# Tuning a nanobody against an LprI-domain protein

The target is a lysozyme inhibitor LprI N-terminal domain-containing protein from Xenorhabdus szentirmaii. Its site is mostly helical, with a nonpolar patch among charged side chains.

Target sequence: MNPIKIMLLSSLFLSASTSYAAFNGKEAEQLEIINHHSEIKLKNLQSRKDKSVAHAITLNPENSALIKELEASWDNMIAKKCLLETIESANTDAEIAEKNGCLIKEYEAEAIYFENMLP

Starting nanobody: DVQLQASGGGSVQAGGSLRLSCVASQNIANIFFAGWYRQVPGSQRERVALIYDDLTAIAGSVEGRFTISRDNAKNSIYLQMNNLKPEDSAVYYCRADLSPRYWGQGTQVTVSS

Predicted complex (target, then binder):
């Protein structure tokens, strides 16, 4: 049982990296570095967005539920928009990097909205 | 939204060079991602080069021949294509910052033997 669960986790990890295997080990390495860089940048923007929502709730605690609902709706819209923008997939490695680029831009816009929210 | 306009295509003999330009409608300093793609009619669009900040990835079929770069001061992303071959003939497109589904008309590159 445990080896199968570990193998399933490894499969998910490996499938992200195997999309580059077709033609060039150097290209696959370059894309892995880009993907990792984009993931770090995305996490930083997600953290900035989370802090911006917490700040907005601090300024307007009586509407905290509505603020959280707006965040959830906004995050869902971002996910669908960025999926649609990368739906044209000839190469799954390029899709990962392109999707993260979309998410970074959209989370930045969301973070700025909540950072500028006034009491 | 950043809108990009690709140009610089044309006809060239095998072994020649071309430089494609992609000029942005907005300041590109905030663009994390940009890329060059190409398509021959009846085929899927193929990624040729990507740039993320100062990191690049080049397709194996054009490694050593093509270089991607950007110049934030000119709001431009470039594809330098050297030692061109007939199989490089295609419509070339640029994308940055995820303009959805809009690829524009691209710029035609034709390499004759």

All structures and binding outcomes here are computed predictions, not assay results. Numbering is sequential along each chain rather than following an antibody scheme. Mutations are always in the binder, and the parent is the best design so far.

## Design 1

Problem: Does mutating F to S at position 32, F to L at 33, L to E at 55 and D to Q at 97 sacrifice binding strength?

Solution: Yes, predicted strength falls. Binder S32 gives up target I104, E55 leaves target I34 and H37, and Q97 loses the salt bridge to target K105. Any of these could contribute. The starting design remains the parent.

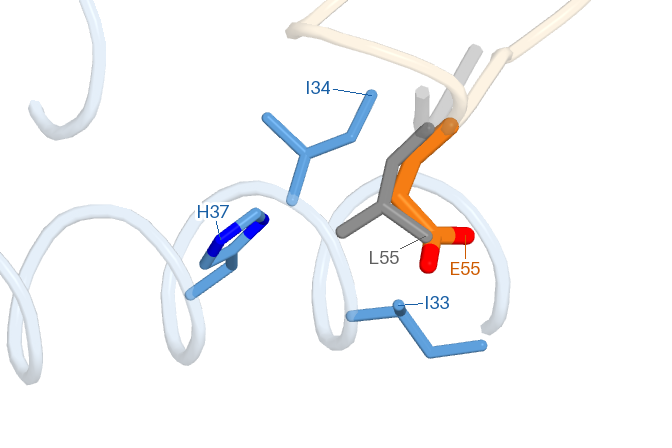
L to E at position 55 beside target I33, I34 and H37, with the old side chain gray, the new one orange and target residues blue. In every panel, a dashed line is a polar contact in that particular model; the text follows the consensus of the predictions, so the two can differ.

## Design 2

Problem: Is A to I at position 59 tolerated without loss of affinity?

Solution: Yes, predicted affinity is about the same. Both side chains only graze target E27, so the extra bulk apparently finds little use. The parent stays.

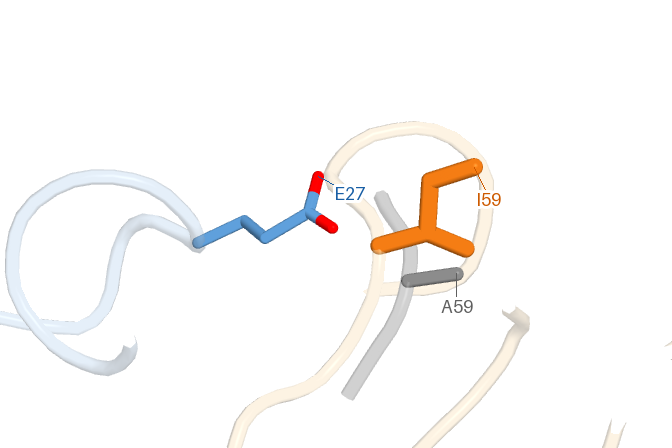
A to I at position 59 beside target E27.

## Design 3

Problem: What consequence does Y to F at position 52 have for binding?

Solution: Predicted binding becomes stronger. This CDR2 ring loses its hydrogen bond to the backbone of target A97, but keeps packing against I34, S38 and A97 and adds H37 and G101. It probably settles better into this patch without the hydroxyl. This becomes the parent.

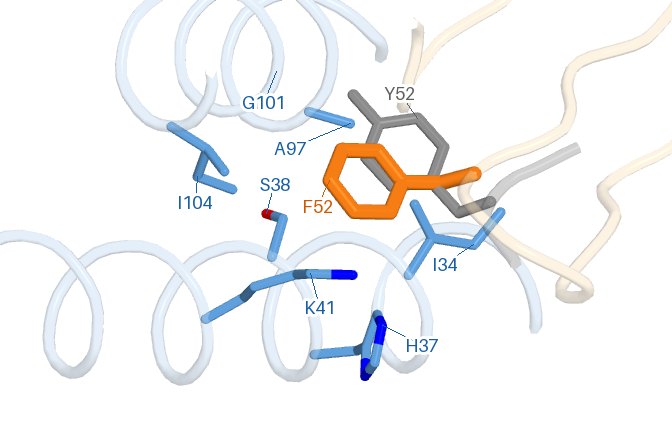
Y to F at position 52 among target I34, H37, S38, A97 and G101.

## Design 4

Problem: Is F to L at position 52 bad news for binding?

Solution: Yes, predicted binding suffers. Of the ring's target partners, leucine keeps only I34, suggesting that the patch needs breadth as well as nonpolar character. Binder F52 stays.

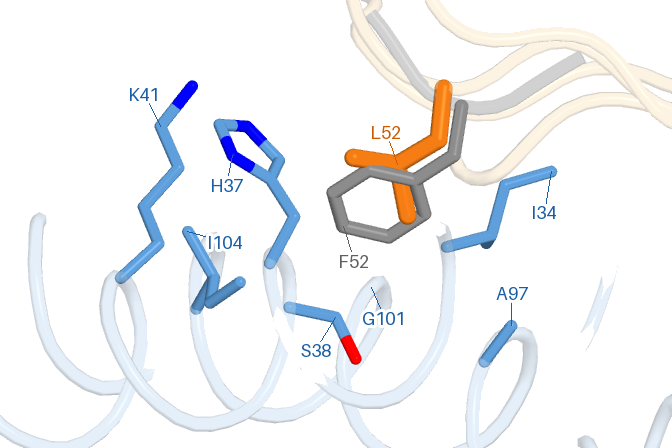
F to L at position 52 among target I34, H37, S38, A97 and G101.

## Design 5

Problem: Does mutating N to E at position 30, L to Y at 55, R to N at 95 and L to E at 98 sacrifice binding strength?

Solution: No, predicted strength is roughly preserved. Binder N95 loses arginine's bonds to target E85 and E98, while binder Y55 hydrogen-bonds to target H37 and binder E98 pairs with target K105. Gains may offset losses. The parent stays.

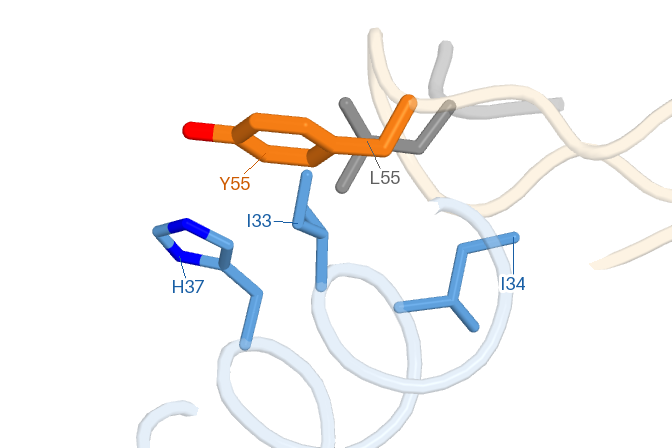
L to Y at position 55 beside target I33, I34 and H37.

## Design 6

Problem: Are F to I at position 33 and A to M at 59 tolerated without loss of affinity?

Solution: Yes, and predicted affinity even improves. Binder I33 covers target A97 and E98 as phenylalanine did, and M59 still only brushes target E27. Binder Y37 regains a hydrogen bond to target E98, but the contacts offer no clear explanation. Both mutations carry forward.

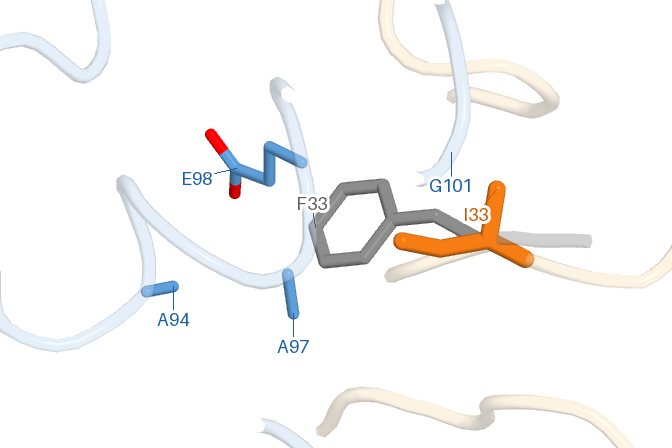
F to I at position 33 near target A94, A97 and E98.

## Design 7

Problem: What consequence does mutating F to Y at position 52, L to E at 55, L to W at 98 and S to R at 99 have?

Solution: Predicted binding becomes much weaker. Binder W98 adds packing and R99 pairs with target E85, but binder D53 loses its bonds to target H37 and K41. Binder E55 also puts charge against target I33 and I34, a plausible cost. The parent stays.

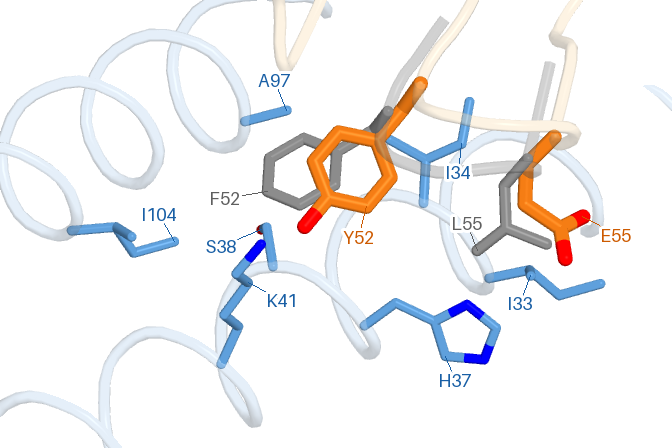
F to Y at position 52 and L to E at 55 near target I33, I34, H37 and S38.

## Design 8

Problem: Are M to H at position 59 and S to R at 99 bad news for binding?

Solution: No, the prediction is neutral. Binder H59 rests against target E27, but binder G60 loses its backbone hydrogen bond there, perhaps an even trade. Binder R99 finds no lasting partner. The parent stays.

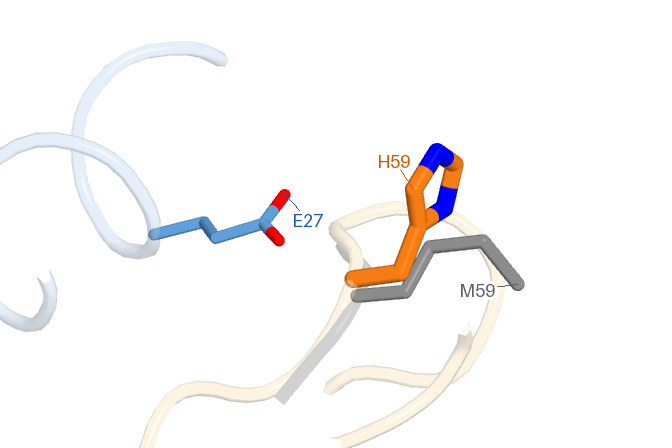
M to H at position 59 beside target E27.

## Design 9

Problem: Does mutating I to E at position 33 and I to N at 58 sacrifice binding strength?

Solution: Yes, predicted strength drops sharply. Binder E33 abandons the packing on target A97 and E98, plausibly repelled by the latter's negative charge. Binder N58 keeps the backbone bond to target Q30, though binder R47 loses its salt bridge to target E27. Neither mutation is kept.

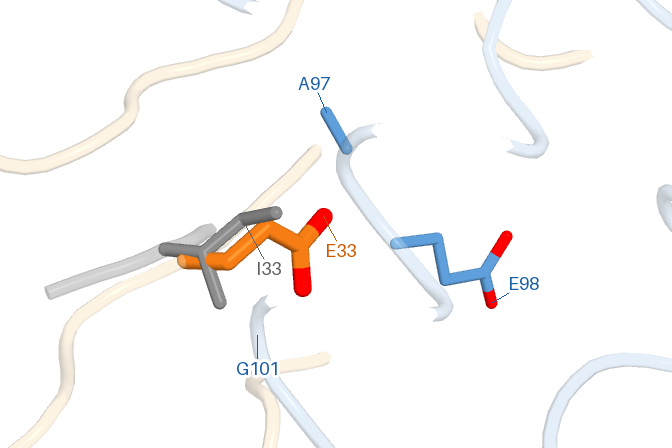
I to E at position 33 near target A97, E98 and G101.

## Design 10

Problem: Are N to G at position 30, F to P at 32, D to N at 97 and L to T at 98 tolerated without loss of affinity?

Solution: Yes, predicted affinity rises. Binder P32 keeps packing on target G101 and I104, and N97 trades a salt bridge with target K105 for a hydrogen bond to the backbone of target E98. Binder G30 and T98 make only glancing contact. The credit cannot be divided, and all four carry forward.

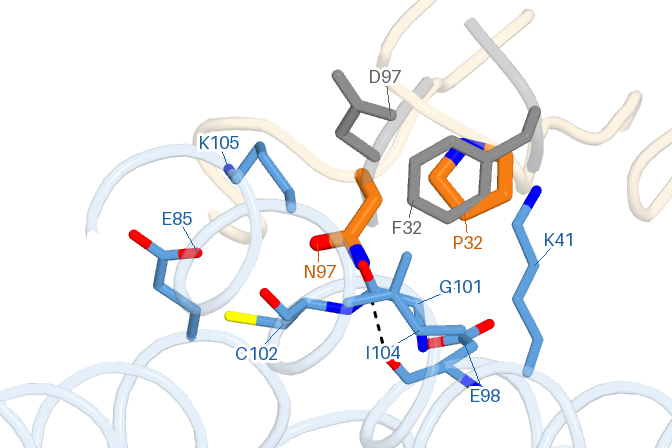
F to P at position 32 and D to N at 97 near target E98, G101, I104 and K105.

## Design 11

Problem: What consequence does mutating P to E at position 32, I to K at 33, F to L at 52 and T to I at 56 have?

Solution: Predicted binding becomes far weaker. Binder E32 pairs with target K41, but both it and L52 let go of target G101 and I104. Binder K33 keeps only target A97, and I56 remains peripheral. Lost packing probably outweighs the new salt bridge. The parent stays.

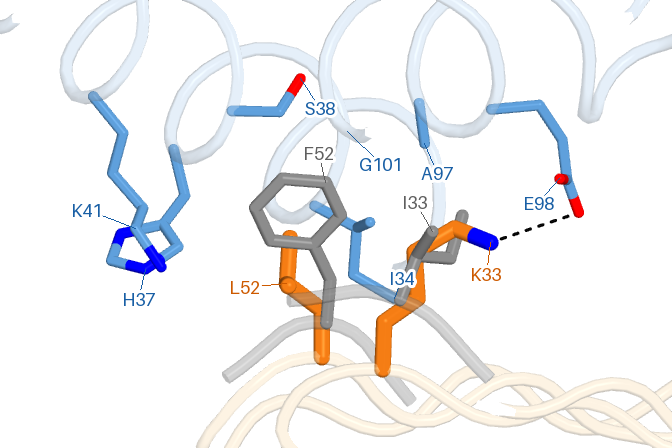
F to L at position 52 and I to K at 33 near target I34, H37, A97 and E98.

## Design 12

Problem: Is R to K at position 101 bad news for binding?

Solution: No, predicted binding hardly changes. Arginine has no stable contact in this parent, and lysine keeps the charge while only skimming target E88. The parent stays.

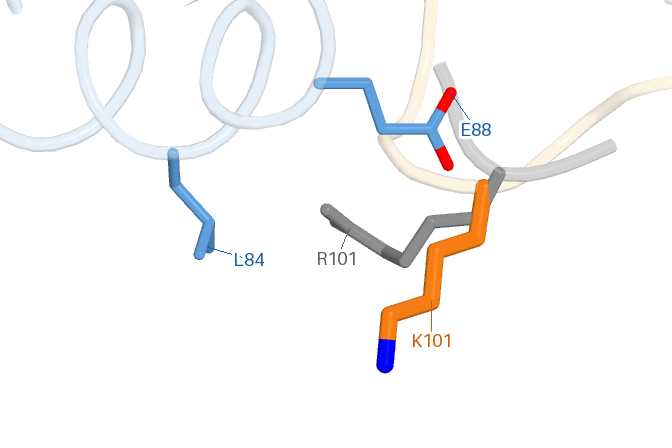
R to K at position 101 near target L84 and E88.

## Design 13

Problem: Does P to K at position 32 sacrifice binding strength?

Solution: Yes, predicted strength declines. Lysine keeps target I104 and pairs with target E108, but loses G101 and approaches the positive K41. Repulsion and poorer packing likely outweigh the gain. Binder P32 stays.

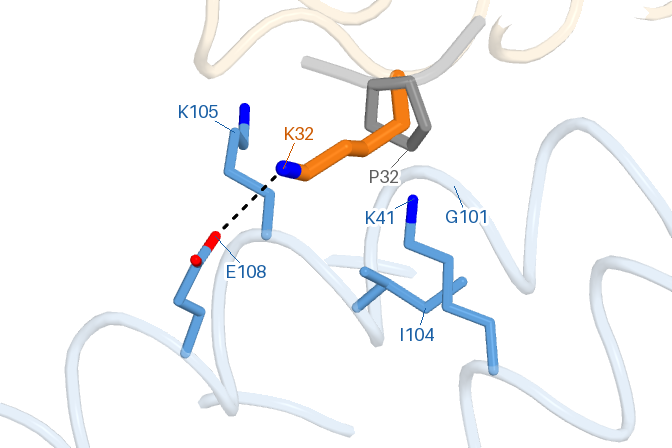
P to K at position 32 among target K41, G101, I104 and E108.

## Design 14

Problem: Are L to F at position 50 and L to Y at 55 tolerated without loss of affinity?

Solution: No, much predicted affinity is lost. Binder F50 now presses on target A94 and E98, while Y55 gives up target I34 and hydrogen-bonds to H37. Binder R95 loses a salt bridge to target E88. Since Y55 also appears in the neutral design 5, crowding by F50 is a possible but untested cause. The parent stays.

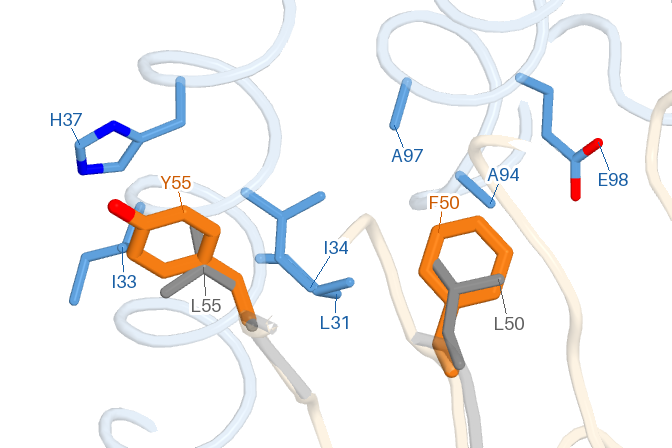
L to F at position 50 and L to Y at 55 near target I34, H37, A94 and E98.

## Design 15

Problem: What consequence do I to F at position 33 and P to S at 100 have for binding?

Solution: Predicted binding becomes stronger. The restored binder F33 reaches target A94 as well as A97 and E98, and binder L50 settles against target I34 and A94. Binder S100 has less contact with target E85 than proline had. With design 6, this suggests that the better residue at 33 may depend on its surroundings. Both mutations carry forward.

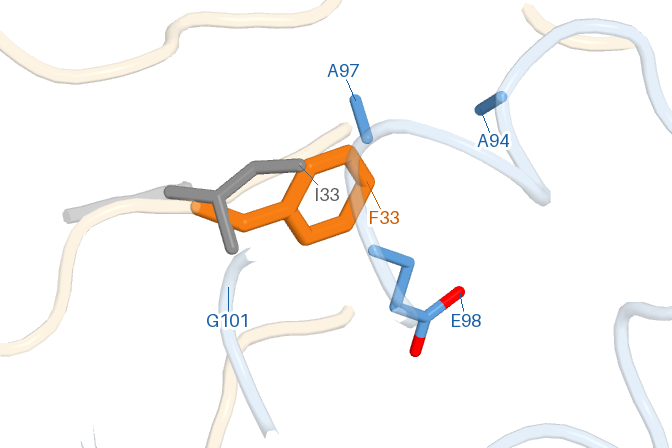
I to F at position 33 near target A94, A97 and E98.

## Design 16

Problem: Is R to Y at position 95 bad news for binding?

Solution: Yes, predicted binding weakens. Tyrosine packs against and hydrogen-bonds to target E98, but loses arginine's salt bridge there and its bond to the backbone of target E85. Positive charge seems useful here, though design 5 suggests its loss can be offset. The parent stays.

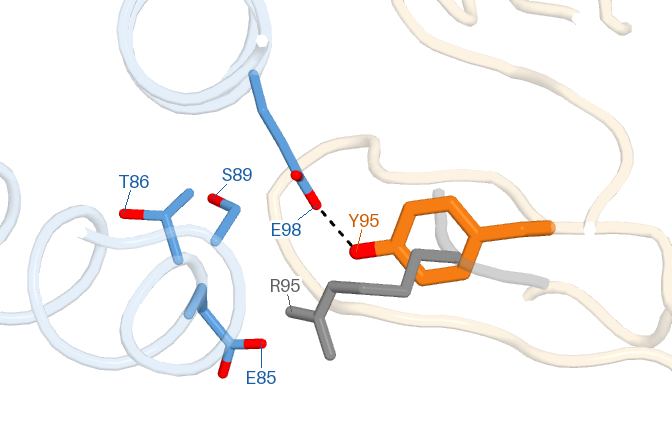
R to Y at position 95 near target E85 and E98.

## What the target wants

Design 15 is the best overall, with a confidently modelled interface and far stronger predicted binding than the start.

Final nanobody: DVQLQASGGGSVQAGGSLRLSCVASQNIAGIPFAGWYRQVPGSQRERVALIFDDLTAIMGSVEGRFTISRDNAKNSIYLQMNNLKPEDSAVYYCRANTSSRYWGQGTQVTVSS

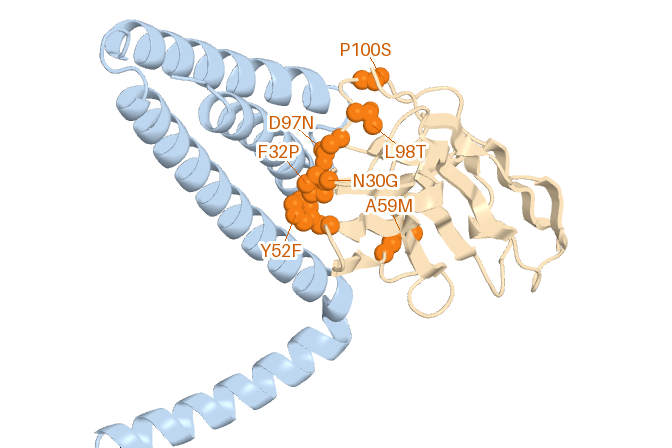
The final complex, with the target pale blue, the binder pale orange and side chains that differ from the start as orange spheres.

The predictions favor a nonpolar center. Binder position 52 does best with phenylalanine, spanning the patch from target I34 to I104. Position 33 suits phenylalanine or isoleucine over target A97 and E98, proline at 32 covers target G101 and I104, and leucines at 50 and 55 meet target I34.

Around this center, the favored model pairs charges: binder R95 with target E98, R47 with target E27 and D93, D53 with target K41, and E63 with target K26. Of these, only position 95 is varied. Positions 59 and 101 appear permissive.

The predictions argue against leucine at 52, lysine at 32 and tyrosine at 95. Less certainly, since these come only in combinations, they disfavor charge at 33 or 55 and a ring at 50. New salt bridges do not appear to repay lost packing in the center.